Recognition of a HEPN Domain Protein by a Helical Minibinder

The target is a HEPN domain-containing protein from Eubacteriales, and the sequence used here may represent one domain of it. Its site is a mostly helical surface where hydrophobic side chains lie among charged and polar ones, bordered by a loop near the C terminus.

Target sequence: MSRARKGGRDSLYYYKWLDKALLDLQAARILMTWNGDTCNIAFHCQQAIEKALKGYLLFKTGRHFDGHNLTYLCRQAVQQDEMFTEWLDESAALNNLYIETRYPTDLPVAIDEHACRQYFAMAENMFAAIRQELYDEGRPHKIKK

Starting binder, 85 residues: EEFEEELEEERYFREKLREYLEKIAAQFEEEGGEPVDEETIDAMAIAQLYLVAPNEEIRAYYEKELKELAEKHPEFFKFLMEALQ

Predicted complex (target, then binder):
């Protein structure tokens, strides 16, 4: 179950969520390139999206968001920037595929390659949009020469 | 100045990807797979960062690196086209 709590000291480490999300994107891309298992690809896409949203929300709000509920996380992101509205349906769909609260290596249903490509494109587009917003807002004020 | 600062942040993510890819390549070799050279690892990291670039200036920077690599290594160009299509 996803929830938010005040960030404290570790809110300064939102980059750690983003670098882990990037690693999940890379894992999904490797699997796609080598015709890997579609369930594993979808899992990495879900993980990338979850981590990207958590990093984004930590940066924007200073609060940690826990759990695996993509619908909840995406709704929270919409409160920060309406651009996330376009991903609400896909977040809910992917959240339903990751329906268990446990951390399984297999999804319960086979996923066709077309759906995997769509989830991967969503993950990449959302990650890039998050990075763009953070670059626009954060870097000039944080970096001193 | 601002572009140089953006590139510094990009270097952080590029290094994280390289570290990850080096570990994956080592595990692949340990399990009996073929070695993955450092240029291939670097190309994979650059390709990923190109696809998720935060703005057009950074995207153009990566695009130039990928094109130079593709010109030097035709087999990499085949890999790049598969990754982007």
């Amino acid at each position: 179950m996803s929830r938010a709590r005040k960030g404290g000291r570790d809110s300064l480490y939102y980059y750690k969520w983003l670098d882990k999300a990037l690693l999940d994107l890379q894992a999904a891309r490797i699997l796609m390139t080598w015709n890997g298992d579609t369930c594993n690809i979808a899992f990495h896409c879900q993980q990338a999206i979850e981590k990207a949203l958590k990093g984004y929300l930590l940066f924007k709000t200073g609060r940690h968001f826990d759990g695996h509920n993509l619908t909840y996380l995406c709704r929270q992101a919409v409160q920060q920037d309406e651009m996330f509205t376009e991903w609400l349906d896909e977040s809910a769909a992917l959240n339903n595929l990751y329906i268990e609260t446990r951390y399984p290596t297999d999804l319960p249903v086979a996923i066709d390659e077309h759906a995997c490509r769509q989830y991967f494109a969503m993950a990449e587009n959302m990650f890039a949009a998050i990075r763009q917003e953070l670059y626009d807002e954060g870097r000039p004020h944080k970096i001193k020469k | 100045e601002e572009f140089e600062e953006e590139l510094e942040e990009e270097r952080y993510f590029r290094e994280k990807l390289r570290e990850y890819l080096e570990k994956i390549a080592a595990q692949f070799e340990e399990e009996g797979g073929e070695p993955v050279d450092e240029e291939t690892i670097d190309a994979m990291a650059i390709a990923q960062l190109y696809l998720v670039a935060p703005n057009e200036e950074i995207r153009a920077y990566y695009e130039k690196e990928l094109k130079e690599l593709a010109e030097k290594h035709p087999e990499f160009f085949k890999f790049l086209m598969e990754a982007l299509q």

All structures and binding effects described here are inferred by computation, not observed in experiments.

The binder's first helix runs along target residues Y15 to A27, and its N-terminal end reaches the target's R131, Y135 and R139. Its second helix and the following loop meet the target's I30 and the stretch from E124 to Y135. Each candidate is made from the template, the best design so far, and compared with it. The starting binder is the first template.

E9D+Q48R is predicted to make the binder bind the target far worse. In the template, E9 hydrogen bonds to the target's Y15 and forms a salt bridge with R139, while Q48, on the second helix, rests against the target's L25 and Q26 and hydrogen bonds to E124. The candidate has no reliably placed complex, so its new contacts are unknown. Aspartate may fall short, or arginine may be too long for its niche, but the two effects cannot be separated. The template stands.

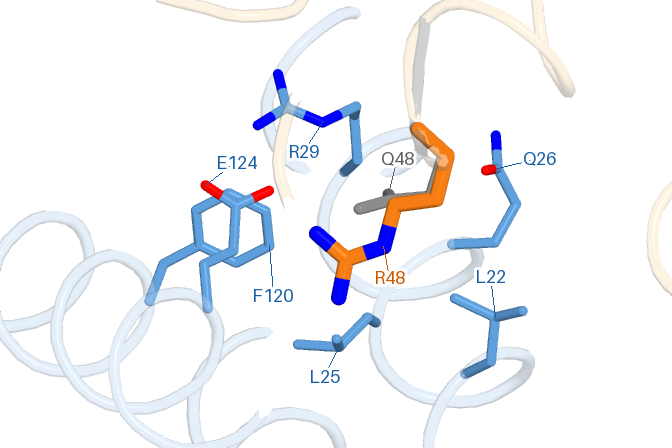
Q48R laid onto the template's pose near target L25, Q26, R29 and E124, with the old side chain in gray, the new one in orange and target residues in blue. In every panel, a dashed line is a polar contact in that particular model; the description keeps to bonds found in a majority of the models.

If E10D is made, the binder is expected to bind far worse. E10, on the first helix, forms a salt bridge with the target's R131 and a hydrogen bond with Y135. With aspartate, no dependable binding arrangement emerges. The charge is the same and the side chain only one methylene shorter, which suggests that the carboxylate needs the full reach of glutamate to serve both partners. E10 stays.

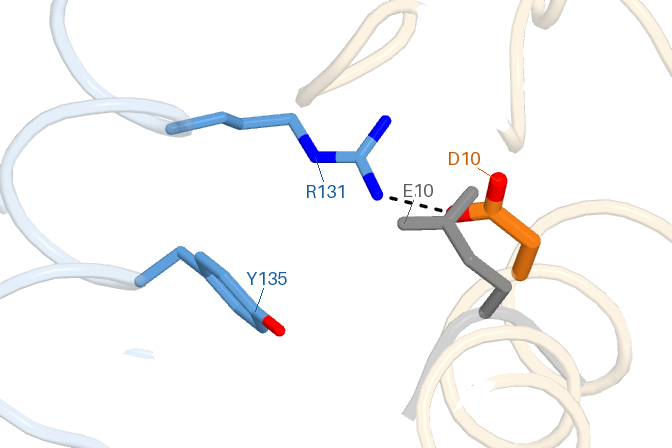
E10D beside target R131 and Y135.

For the E6D+L21I variant, the predicted affinity improves. Both positions lie on the first helix. D6 keeps the contact that E6 makes with the target's Y135 and adds a salt bridge to R139. I21 touches the target's Q26 as leucine does, while the binder's Q48 loses its packing against that residue. The new ion pair is a plausible source of the gain, although neither change is tested alone. This candidate becomes the template.

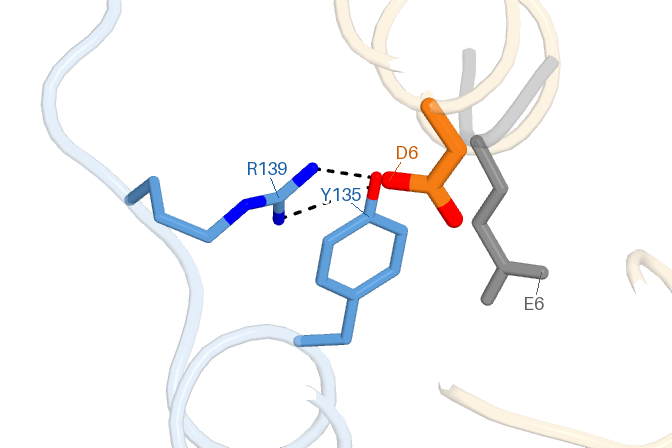
E6D with target Y135 and R139.

What Y20R+A83M produces is much weaker predicted binding. The ring of Y20, on the first helix, covers the target's L23, Q26 and A27, whereas arginine retains only L23. On the fourth helix, M83 keeps the backbone hydrogen bond to the target's R29 and adds packing against it. The binder's Y12 also loses its packing on the target's D19. Replacing a broad ring with a flexible, charged chain on a largely nonpolar patch probably costs the most, though the pairing leaves this uncertain. Neither change is kept.

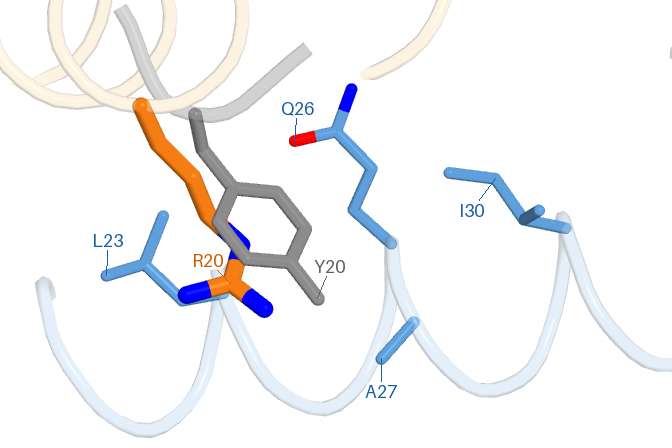
Y20R across from target L23, Q26, A27 and I30.

K16S makes the binder bind better in the model. K16, midway along the first helix, lies against the target's D19 without forming a salt bridge. Serine makes a hydrogen bond to D19, while the binder's Y12 gives up its own bond to that residue. A short, well-placed hydroxyl seems to suit this carboxylate better than a long, mobile amine, despite the lost positive charge. S16 joins the template.

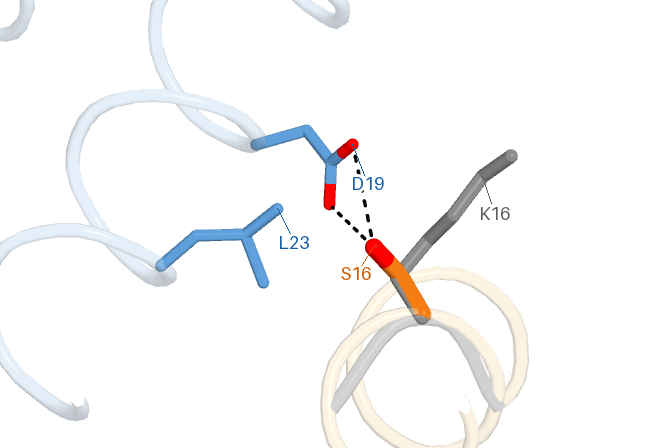
K16S next to target D19 and L23.

If F28H is made, the binder is predicted to bind about equally well. F28, late in the first helix, has no persistent contact with the target in this template. Histidine meets the target's W34, as now does the binder's I24, but the binder's Y12 loses contact with the target's I143. These peripheral gains and losses may cancel, and the template retains F28.

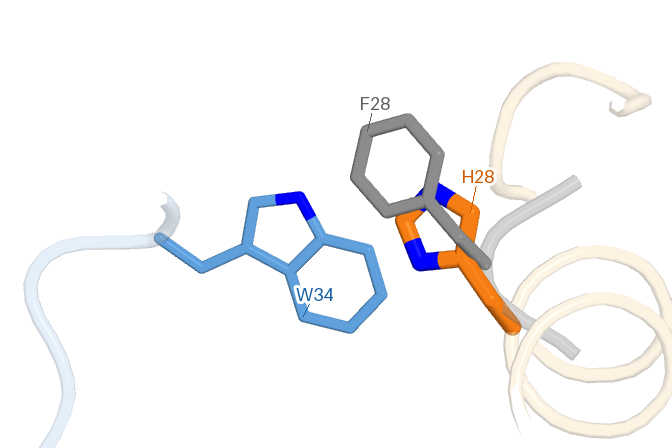
F28H near target W34.

For the P54D variant, the computed affinity declines steeply. P54, in the loop after the second helix, sits against the target's R131 and Y135, the pair also held by the binder's E10. The candidate cannot be positioned with confidence. Although an acid near arginine might seem attractive, it removes a nonpolar ring, frees the loop backbone and may bring a second negative charge close to E10. Any of these could contribute, and proline stays.

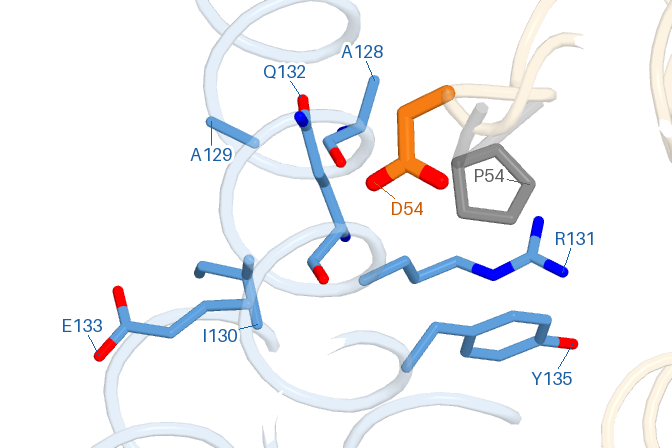
P54D laid onto the template's pose near target R131, Q132 and Y135.

What E10L+V52L produces in the calculation is far weaker binding. Leucine at binder position 10 can make neither the salt bridge to the target's R131 nor the hydrogen bond to Y135. V52, on the second helix, fits against the target's E124 and F127 and makes a backbone hydrogen bond to R131, and a larger side chain might crowd this spot. No trustworthy complex is available to show it. Given the sensitivity to E10D, losing the carboxylate could be explanation enough. Both changes are discarded.

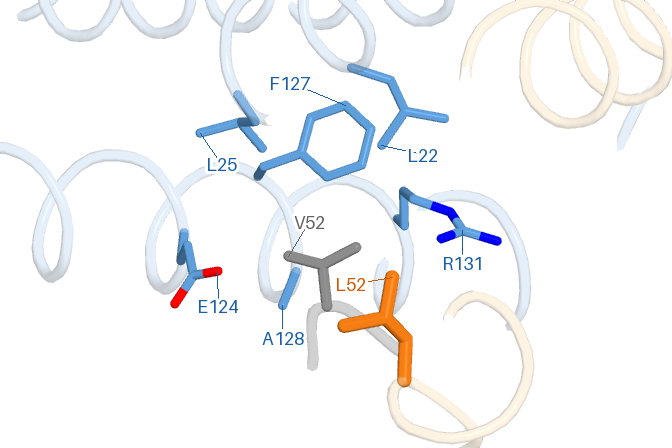
V52L laid onto the template's pose among target L22, L25, E124, F127, A128 and R131.

L84F leaves the binder's predicted binding essentially unchanged. Leucine and phenylalanine at this position on the fourth helix both lean on the target's R29. The larger ring finds no additional partner, so this edge of the interface appears to accept either hydrophobic shape. The template keeps L84.

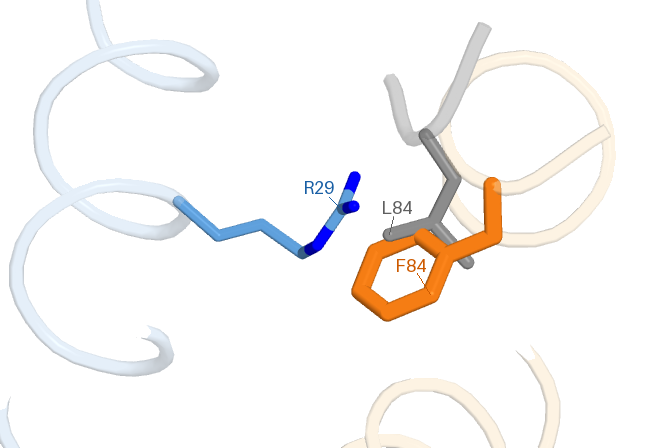
L84F against target R29.

If F13L+P54E is made, the binder is expected to bind much less well. F13 projects from the first helix toward the target's L18, D19, L22 and R131, and leucine would offer less surface to fill that space. P54E again puts an acid in place of the proline that contacts the target's R131 and Y135. The candidate has no well-defined bound position. Because P54D alone is so damaging in the model, this result cannot establish the separate cost of F13L. The template is unchanged.

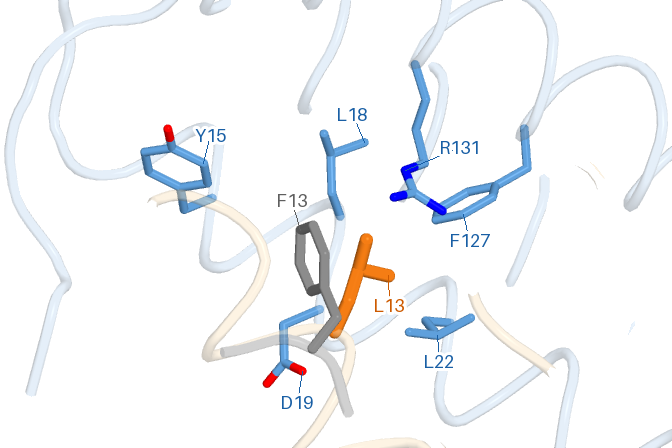
F13L laid onto the template's pose among target Y15, L18, D19, L22, F127 and R131.

For the S16G variant, the modelled affinity declines. The serine's hydrogen bond to the target's D19 disappears, and glycine only grazes D19 and L23. A new contact between the binder's F13 and the target's Y15 does not compensate. Glycine also tends to destabilize helices. Taken with K16S, this suggests that serine's advantage comes from its hydroxyl as well as its small size. S16 remains.

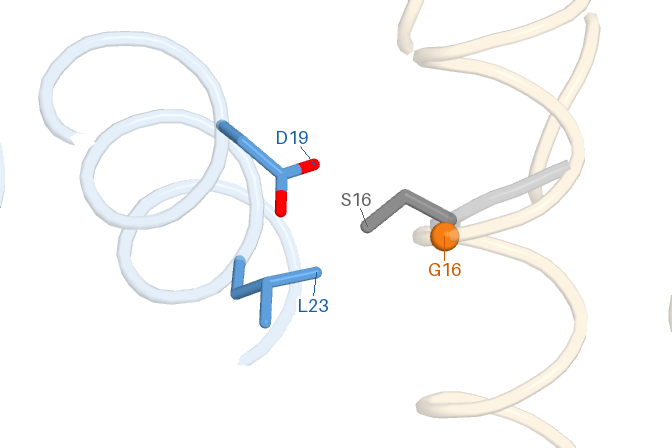
S16G opposite target D19 and L23.

What D6Q+E9L produces is tighter predicted binding. In the template, D6 and E9 both touch the target's Y135 and form salt bridges with R139. Both bridges are lost, but Q6 keeps its Y135 contact and hydrogen bonds to that residue's backbone, while L9 nestles among the target's Y15, Y135, H141 and I143. The binder's E10 gains packing against Y135, and its V52 loses the backbone bond to R131. Burying leucine in this ring-rich cluster plausibly outweighs ion pairs that compete with water, although the glutamine may contribute too. Both changes enter the template.

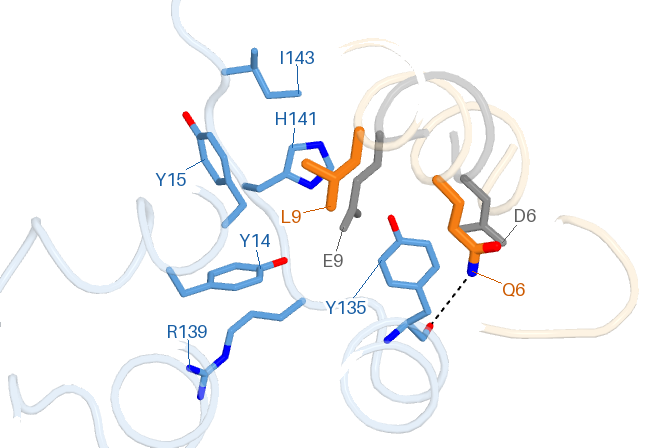
D6Q+E9L with target Y14, Y15, Y135, R139, H141 and I143.

E10Y+V52A is predicted to make the binder bind far worse. E10 now lies against the target's Y135 in addition to bonding with it and with R131, and tyrosine is bulkier and lacks the charge. Alanine at binder position 52 removes two methyl groups from the contact with the target's E124 and F127. No credible complex results. The outcome fits a need for glutamate at position 10, but again leaves the role of valine unresolved. Neither change is adopted.

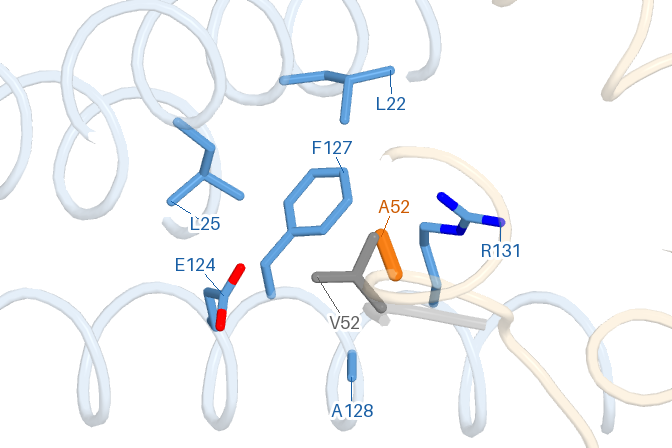
V52A laid onto the template's pose among target L22, L25, E124, F127, A128 and R131.

If Y12F+I24V is made, the binder is expected to bind about as well as before. On the first helix, F12 keeps the tyrosine's contacts with the target's Y15, D19 and I143. The hydroxyl appears dispensable, consistent with its bond to D19 having lapsed with K16S. V24 scarcely reaches the target's I30, which isoleucine contacts well, and the binder's V52 regains its backbone bond to R131. With no net benefit, the template stands.

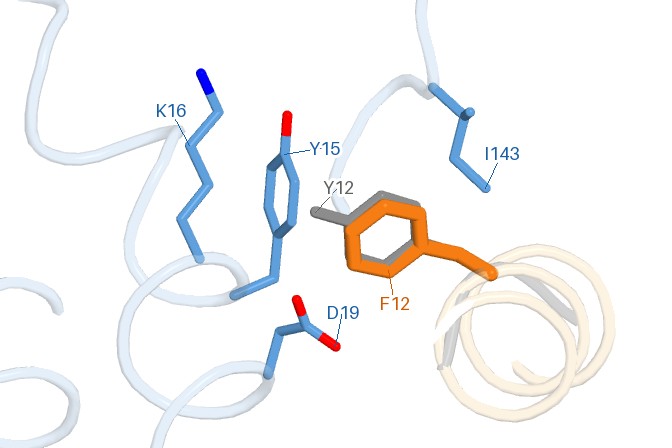
Y12F beside target Y15, K16, D19 and I143.

For the I24M+Q85Y variant, the predicted affinity holds roughly steady. Methionine preserves the isoleucine's nonpolar contact with the target's I30. At the binder's C terminus, Q85 only brushes the target's R117, and tyrosine finds no lasting partner. The interface is little altered, and the changes are not carried forward.

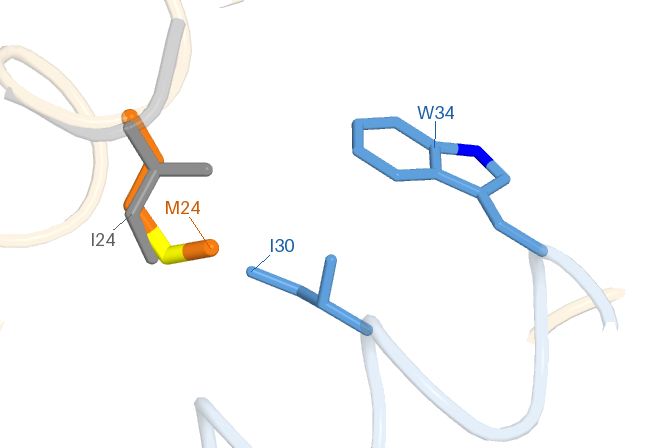
I24M near target I30 and W34.

What Q48L+L51P produces is much weaker computed binding. Q48 hydrogen bonds to the target's R29 and E124. Leucine loses both bonds, though it still lies against Q26 and makes a backbone hydrogen bond to it. Position 51 has only marginal contact with R29 and E124 before or after, but proline can distort the binder's second helix. The binder's V52 regains its backbone bond to R131, yet its Y20 and I21 lose the target's Q26, and its M44 loses I30. These wider losses suggest a shifted fit, to which either change may contribute. The template is retained.

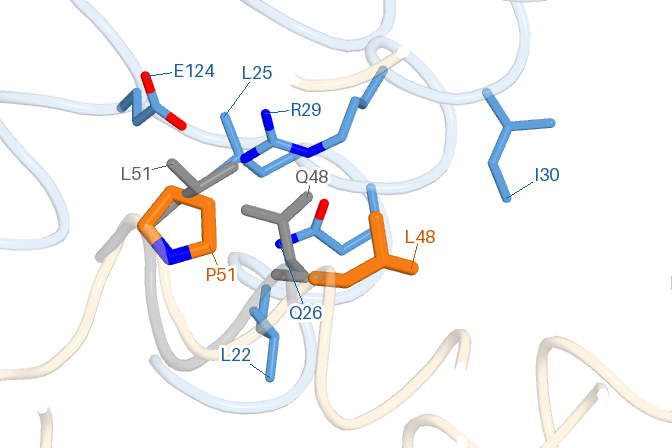
Q48L+L51P facing target L22, L25, Q26, R29, I30 and E124.

The best design overall is the template established by D6Q+E9L. It differs from the start by E6Q+E9L+K16S+L21I, has a confidently modelled interface and is predicted to bind far better than the starting binder.

Final binder: EEFEEQLELERYFRESLREYIEKIAAQFEEEGGEPVDEETIDAMAIAQLYLVAPNEEIRAYYEKELKELAEKHPEFFKFLMEALQ

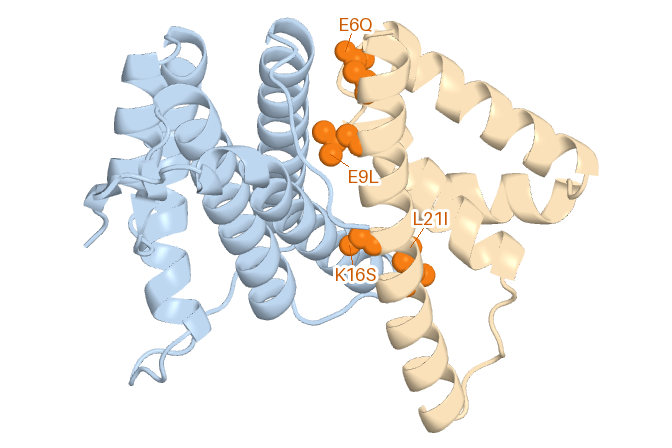
The whole final complex, with the target in pale blue, the binder in pale orange and the side chains that differ from the start as orange spheres.

For this target, the predictions favor a binder that holds the target's R131 and Y135 with glutamate at position 10 and proline at 54, and offers the target's D19 a small hydrogen bond donor, serine, at 16. They favor leucine at 9, among the target's Y15, Y135, H141 and I143, together with glutamine at 6, over acids paired with R139. Along the first helix, the best design presents aromatic rings at 12, 13 and 20 to the target's surface from Y15 to A27. On the second, it keeps polar Q48 by the target's R29 and E124 and compact V52 against F127. The support for retaining F13, Y20, Q48 and V52 comes from contacts and paired changes, so their individual weight is less certain.

The predictions disfavor shortening or replacing E10, an acid at 54 and glycine at 16, and give reason for caution with arginine at 20 or 48 and proline within the second helix. Binder positions 24, 28, 84 and 85, and the hydroxyl of Y12, appear tolerant of the changes tried, with no predicted gain.